Student: The target is an Fe-S oxidoreductase from an unclassified Spirochaetota bacterium, possibly just one domain of it, and the minibinder has 94 residues.

Target: MKNTHAPFYKKGLQFECLKCGKCCSGFPGYVYLSEKDIDALAHFLGLDRRSFLKKYTRLVHVFNEPRLSLVEKARHDCVFWDKLCTVYPARPVQCRTYPFWKRHLVSEREWNRLSGFCPGINRGRVYSIKEIQYLMEQKPDYNLSRFSRDLPMEFPG

Starting binder: SKEEREKLIEELAEAIIKAKKEPTLEFLKELLKVLGYSIEELGIEEGEEEELAALALALAENIVTLEFTEEEIKEIIEKAKEAGVEFPLPKMPQ

The predicted pose of the binder on its target:
Amino acid sequence: MKNTHAPFYKKGLQFECLKCGKCCSGFPGYVYLSEKDIDALAHFLGLDRRSFLKKYTRLVHVFNEPRLSLVEKARHDCVFWDKLCTVYPARPVQCRTYPFWKRHLVSEREWNRLSGFCPGINRGRVYSIKEIQYLMEQKPDYNLSRFSRDLPMEFPG
Amino acid sequence: SKEEREKLIEELAEAIIKAKKEPTLEFLKELLKVLGYSIEELGIEEGEEEELAALALALAENIVTLEFTEEEIKEIIEKAKEAGVEFPLPKMPQ
């Protein structure tokens, strides 16, 4: 390991979710779902898995590989955005680990780019390097062929 | 300026397409250069082209999401799609 290049976040980074909705509304995008995410959301909503998949997910292609994403409402809002995230306690790993993703943590410059978008960047409590690495190392499996349970033949939208 | 942004969009789209179709070290370096990075900044060892490709493309996604308008994002995505390359963006952040 090359110790002369300790990560810029060695002393931690500040973050606080202000629940402003900027990440959940107003632009097109995907919220990818692992099988664990699907099960957690279905449970939170009191739905069986198949009903959840039919109502709230869509098939999308990422680098020519199929994946599941949440559907969007009008104006590209996340389906669960309604003045707040109505599934906040059961957020998919993608949302739950934000902003501590590898691509945001490659450099201080990349991290600080987020402050122009998310008002919680560099605000709130300090996440230690151990906490940051734990969040960054969450590796959801989005590969549909490795899901342990059958998927519906058709998806909405 | 408007002309400078249009040129950047074209250059970035072309670099993304090349790196997606053939993730050679040369094309990945070209993409990183357009994004304003060197391989040294990323701390990736030589011989790790798959990891470099994944990171470089994820950085491209991040910068496209953060730096461009909705119309410009659609343009980059459509140019990639016309070339047979999907360039999906995660919903976070904008």
């Amino acid at each position: 390991m090359k110790n002369t290049h300790a990560p810029f976040y060695k002393k931690g980074l500040q973050f606080e979710c202000l629940k402003c909705g900027k990440c959940c509304s107003g632009f097109p995008g995907y919220v990818y779902l692992s099988e664990k995410d699907i099960d957690a959301l279905a449970h939170f909503l009191g739905l069986d898995r198949r009903s959840f998949l039919k109502k709230y997910t869509r098939l999308v292609h990422v680098f020519n590989e199929p994946r599941l994403s949440l559907v969007e409402k009008a104006r590209h809002d996340c389906v669960f955005w309604d003045k707040l995230c109505t599934v906040y306690p059961a957020r998919p790993v993608q949302c739950r680990t934000y902003p501590f993703w590898k691509r945001h943590l490659v450099s201080e410059r990349e991290w600080n780019r987020l402050s122009g978008f998310c008002p919680g960047i560099n605000r709130g409590r300090v996440y230690s390097i151990k906490e940051i690495q734990y969040l960054m190392e969450q590796k959801p499996d989005y590969n549909l062929s490795r899901f342990s349970r059958d998927l519906p033949m058709e998806f909405p939208g | 300026s408007k002309e400078e942004r249009e040129k950047l969009i074209e250059e970035l789209a072309e670099a993304i397409i090349k790196a997606k179709k053939e993730p050679t070290l040369e094309f990945l370096k070209e993409l990183l250069k357009v994004l304003g990075y060197s391989i040294e900044e990323l701390g990736i060892e030589e011989g790790e082209e798959e990891e470099l490709a994944a990171l470089a493309l994820a950085l491209a996604e991040n910068i496209v999401t953060l730096e461009f308008t909705e119309e410009e994002i659609k343009e980059i995505i459509e140019k990639a799609k016309e070339a047979g390359v999907e360039f999906p963006l995660p919903k976070m952040p904008q």

Where do they meet?

Tutor: The site includes a helical stretch of the target, roughly K102 to F117, and a loop and strand region around F27, Y30, F63 and E72. The binder's third helix lies along the former, and its tail reaches into the latter. All structures and effects here are computed, with outcomes drawn from comparing predicted interfaces rather than from measurement. Each mutant carries substitutions in the parent sequence, the best binder design so far.

Student: Is the L42V/E86N mutant predicted to bind worse than the parent sequence?

Tutor: Yes, worse. In the parent, L42 rests against target V106 and E86 against target H61. Valine and asparagine are both shorter and might not reach, but the mutant's placement is uncertain, and neither substitution can be singled out.

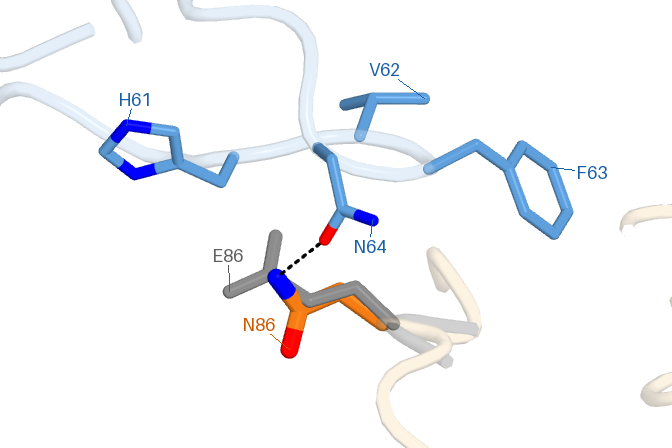
E86N near target H61, V62 and F63, with the old side chain gray, the new one orange and target residues blue. These views use one predicted model apiece and draw its polar contacts as dashes; only those that persist from model to model count as bonds in the text.

Student: True or false: E51Q/P90R changes predicted binding very little.

Tutor: False; it deteriorates sharply, and no reliable complex emerges. Glutamine lacks the charge behind E51's salt bridge to target K102. Arginine adds bulk and charge where P90 only grazes target Y30, Y32, Q94 and R103. Either could be responsible.

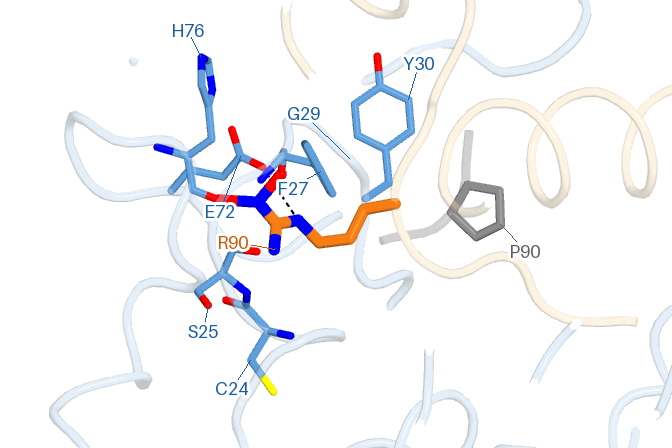
P90R with target residues including F27, Y30 and E72.

Student: Is L42F/Q94I expected to bind the target worse?

Tutor: Yes, much worse. The parent's L42 touches target V106, and its terminal Q94 touches target F27. Both replacements are hydrophobic, but phenylalanine needs more room and isoleucine gives up a polar amide. Without a trustworthy arrangement, the cause stays open.

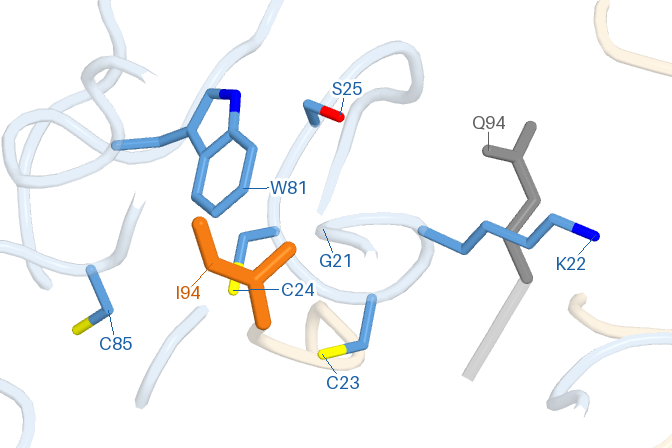
Q94I, laid onto the parent's pose, near target K22, C23 and C24.

Student: Is E51M a weaker binder in the model?

Tutor: Yes, far weaker, with no settled position on the target. Methionine has the length of glutamate but no charge to pair with target K102. Since this substitution stands alone, it suggests that the salt bridge helps hold the third helix in place.

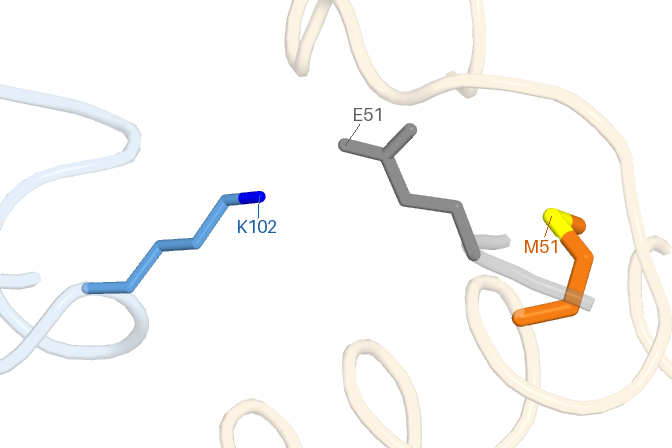
E51M, laid onto the parent's pose, beside target K102.

Student: True or false: L55F/E67D makes little difference to computed binding.

Tutor: False; it gets worse. L55 sits against target V106, while E67 lies along target R113 and forms a salt bridge with it. Phenylalanine may crowd the first contact, and aspartate may fall short of the second, though the mutant's docking is too uncertain to tell.

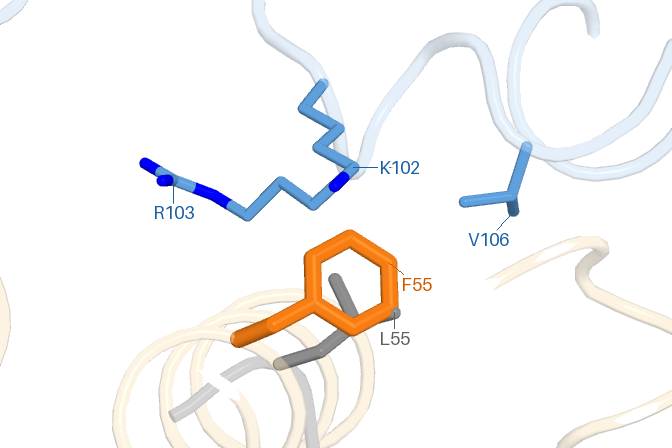
L55F with target K102, R103 and V106.

Student: Should we expect E41I/N62Y to bind worse?

Tutor: Yes, much worse. E41 only brushes target V106 and R109, whereas N62 nestles against target R103 and hydrogen bonds to target H104 and E110. A tyrosine ring may not fit that polar niche, but there is no dependable model of the pair, and E41I could contribute.

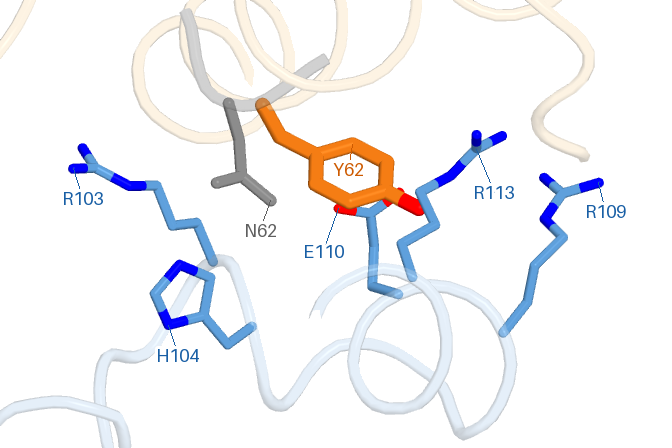
N62Y, laid onto the parent's pose, among target R103, H104 and E110.

Student: Is K20R/E41P predicted to be worse at binding?

Tutor: Yes, far worse, and the mutant cannot be placed with confidence. K20 leans on target F63, and E41 hardly meets the target. Those modest contacts don't explain such a drop, although proline could distort the binder's loop.

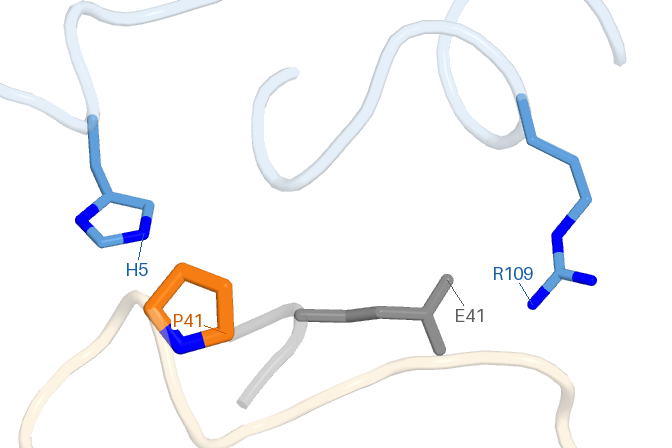
E41P, laid onto the parent's pose, near target H5 and R109.

Student: True or false: T65I/L66I leaves predicted binding about the same.

Tutor: False; it improves, and this becomes the parent sequence. T65 has no consistent partner, but I65 reaches target F27 and F117. I66 keeps leucine's contacts with target R113, L114 and F117. Nearby, binder P90 gains target W101 and binder Q94 gains target C118, while binder P93 loses target Y98. Covering aromatic rings with a hydrophobic side chain plausibly helps, though the substitutions share the credit.

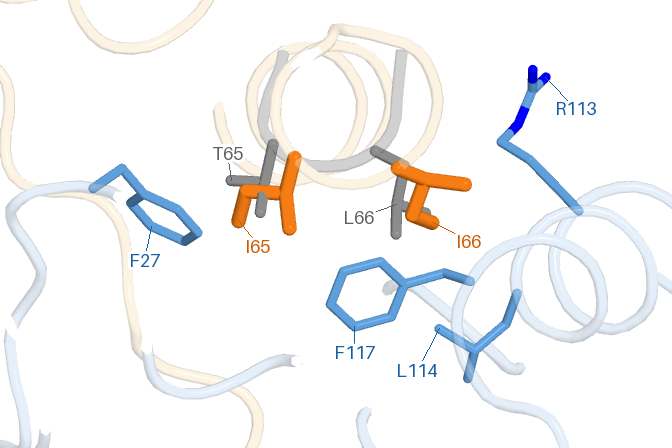
T65I and L66I with target F27, R113, L114 and F117.

Student: Is A58S/E70D going to bind worse, according to the model?

Tutor: Yes, much worse, with no convincing bound arrangement. In the parent, A58 sits against target R103 and E70 against target G26. Serine introduces a hydroxyl and aspartate shortens the reach. Both also favor helices less, so the binder's own shape may suffer.

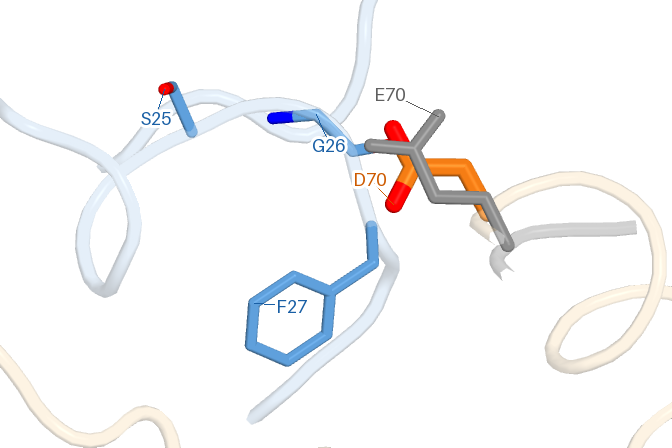
E70D near target S25, G26 and F27.

Student: Is I66L/I73V a poorer predicted binder than the parent?

Tutor: Yes, poorer. L66 touches the same target residues as I66, but the shorter V73 no longer holds I73's contact with target F27. Binder M92 also loses target L114, and binder Q94 loses target C118. Uncovering F27 is a plausible cause, although it is not isolated.

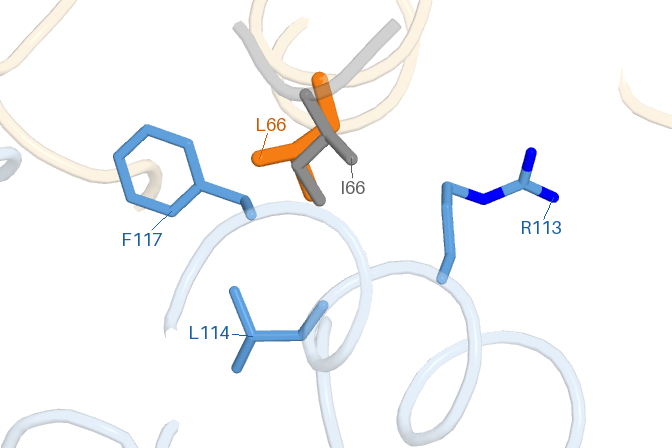
I66L with target R113, L114 and F117.

Student: True or false: L57F/A83E has little effect on modelled binding.

Tutor: False; it improves greatly, and both substitutions enter the parent sequence. F57 meets target F63 as leucine does, now ring against ring. Position 83 has no lasting target contact as either residue. Aromatic packing may help, but a few contacts vanish elsewhere, including binder Y37's with target V106, so contacts alone don't account for the size of the gain.

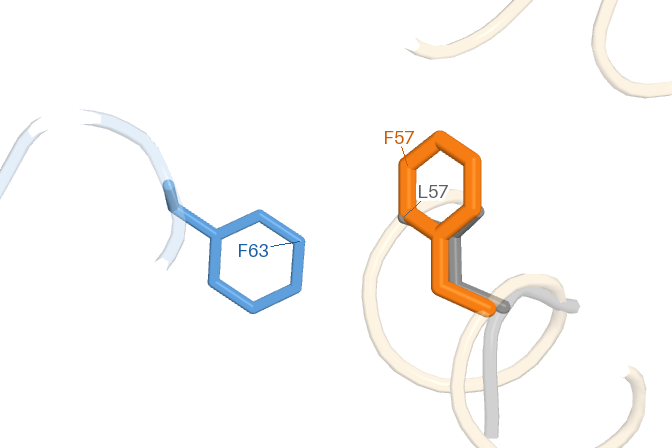
L57F beside target F63.

Student: Is P90I expected to bind the target worse?

Tutor: No, better, and it is carried forward. P90 touches target W101, while I90 also reaches target Y32 and Q94. The larger hydrophobic side chain probably fills this partly aromatic spot more fully. Elsewhere, binder Y37 regains target V106, and binder N62 trades a hydrogen bond to target H104 for one to target E110.

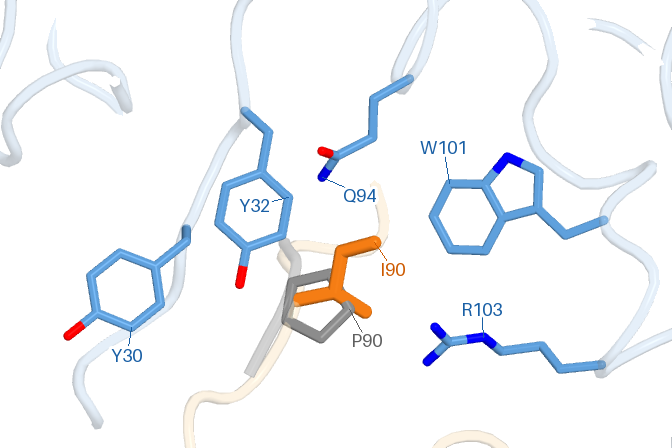
P90I with target Y30, Y32, Q94, W101 and R103.

Student: Is E51K predicted to bind less well than that parent?

Tutor: Yes, less well. The salt bridge to target K102 disappears, and K51 finds no regular partner. Binder N62 also shifts from the backbone of target R103 to target H104. Together with the methionine result, this points to a need for negative charge at position 51.

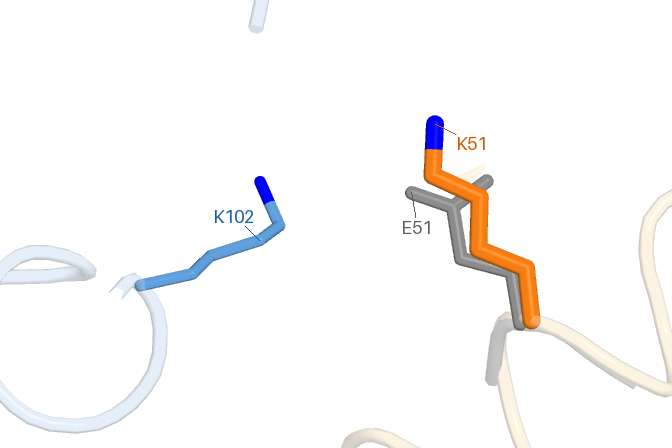
E51K beside target K102.

Student: True or false: L59P hardly alters computed binding.

Tutor: False; it deteriorates severely, leaving the complex poorly defined. L59 lies against target R103 and E110 from within the third helix. Proline removes that reach and lacks the backbone NH a helix needs, so it probably disturbs neighboring contacts too.

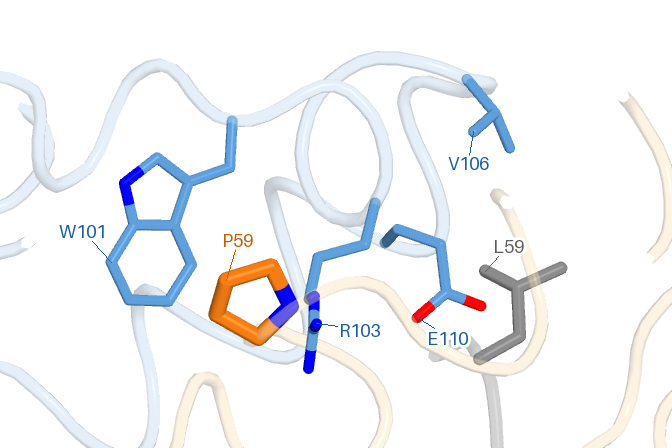
L59P, laid onto the parent's pose, near target R103, V106 and E110.

Student: Will G36W/N62D bind worse in the prediction?

Tutor: Yes, far worse. W36 keeps glycine's backbone hydrogen bond to target R109. D62 gains a salt bridge with target R103 and a hydrogen bond to target H104, but loses asparagine's bonds to the R103 backbone and target E110. It also puts negative charge close to E110. Repulsion may outweigh the new bridge, though replacing a loop glycine could hurt as well.

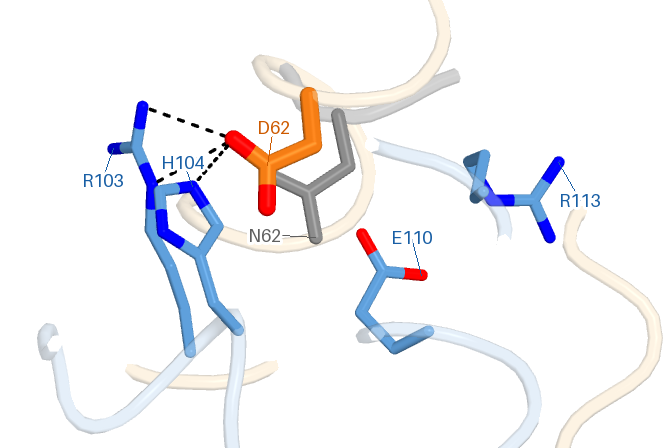
N62D with target R103, H104, E110 and R113.

Student: Is L89W a weaker binder in the model?

Tutor: Yes, weaker. Its backbone still hydrogen bonds to that of target Y30, but the side chain contacts target P28 instead of F27. Binder I65 loses target F117, and binder E70 loses target G26. Tryptophan seems too bulky for leucine's place.

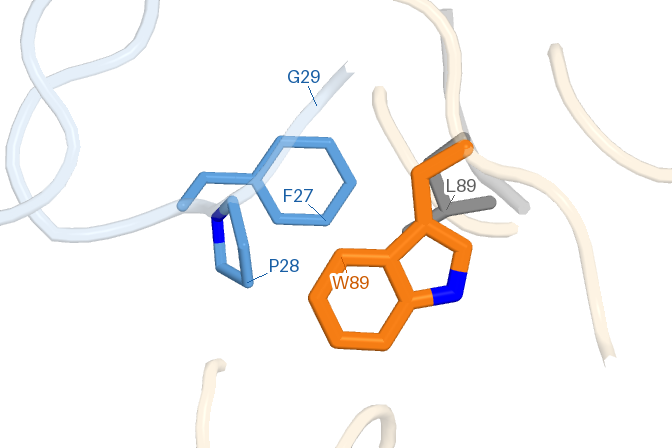
L89W with target F27, P28 and G29.

Student: True or false: K20I/N62E changes predicted binding very little.

Tutor: False; it falls steeply. I20 makes firmer contact with target F63 than K20 now does. E62 hydrogen bonds to target H104 but, like aspartate, loses the bonds to target E110 and the R103 backbone. A carboxylate cannot donate hydrogen bonds as asparagine's amide does, which may explain both results, though neither acid appears alone.

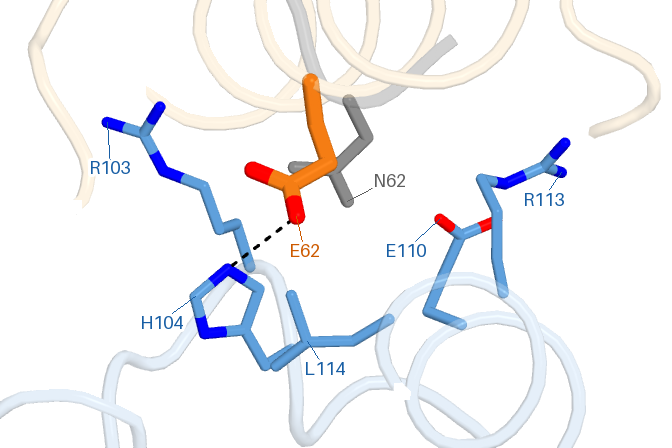
N62E with target R103, H104, E110, R113 and L114.

Student: Which design comes out best overall?

Tutor: The one carrying L57F/T65I/L66I/A83E/P90I. It is predicted to bind far better than the start, with a confidently modelled interface.

Final binder: SKEEREKLIEELAEAIIKAKKEPTLEFLKELLKVLGYSIEELGIEEGEEEELAALAFALAENIVIIEFTEEEIKEIIEKAKEEGVEFPLIKMPQ

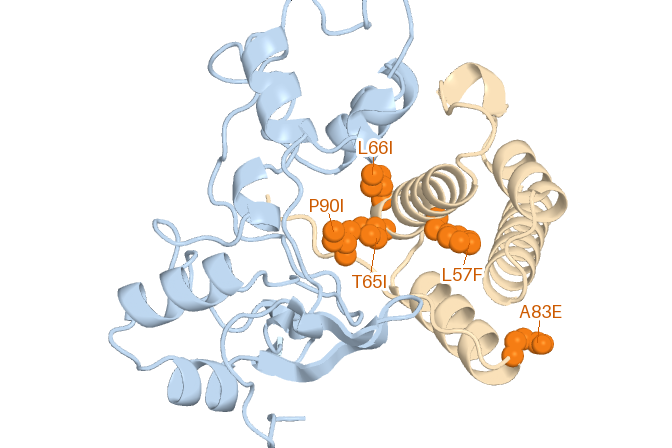
The final complex, with the target pale blue, the binder pale orange and side chains that differ from the start as orange spheres.

Student: So what does this target want from a binder?

Tutor: The predictions favor an intact third helix with well-placed polar groups: E51 opposite target K102, a neutral N62 bonding to target R103 and E110, and E61 and E67 pairing with target R103 and R113.

Around these, they favor hydrophobic side chains on the target's aromatic residues: binder F57 on F63, I65 and I66 on F117, I65, I73 and L89 on F27, and I90 by Y32 and W101. The binder's tail also pairs its backbone with target Y30, and its K91 bridges to target E72.

The clearest things to avoid are losing the acid at binder position 51, proline at 59 and tryptophan at 89. Acids or tyrosine at 62 and shorter side chains at 67, 70 and 73 also look unfavorable, but that evidence comes only from paired substitutions.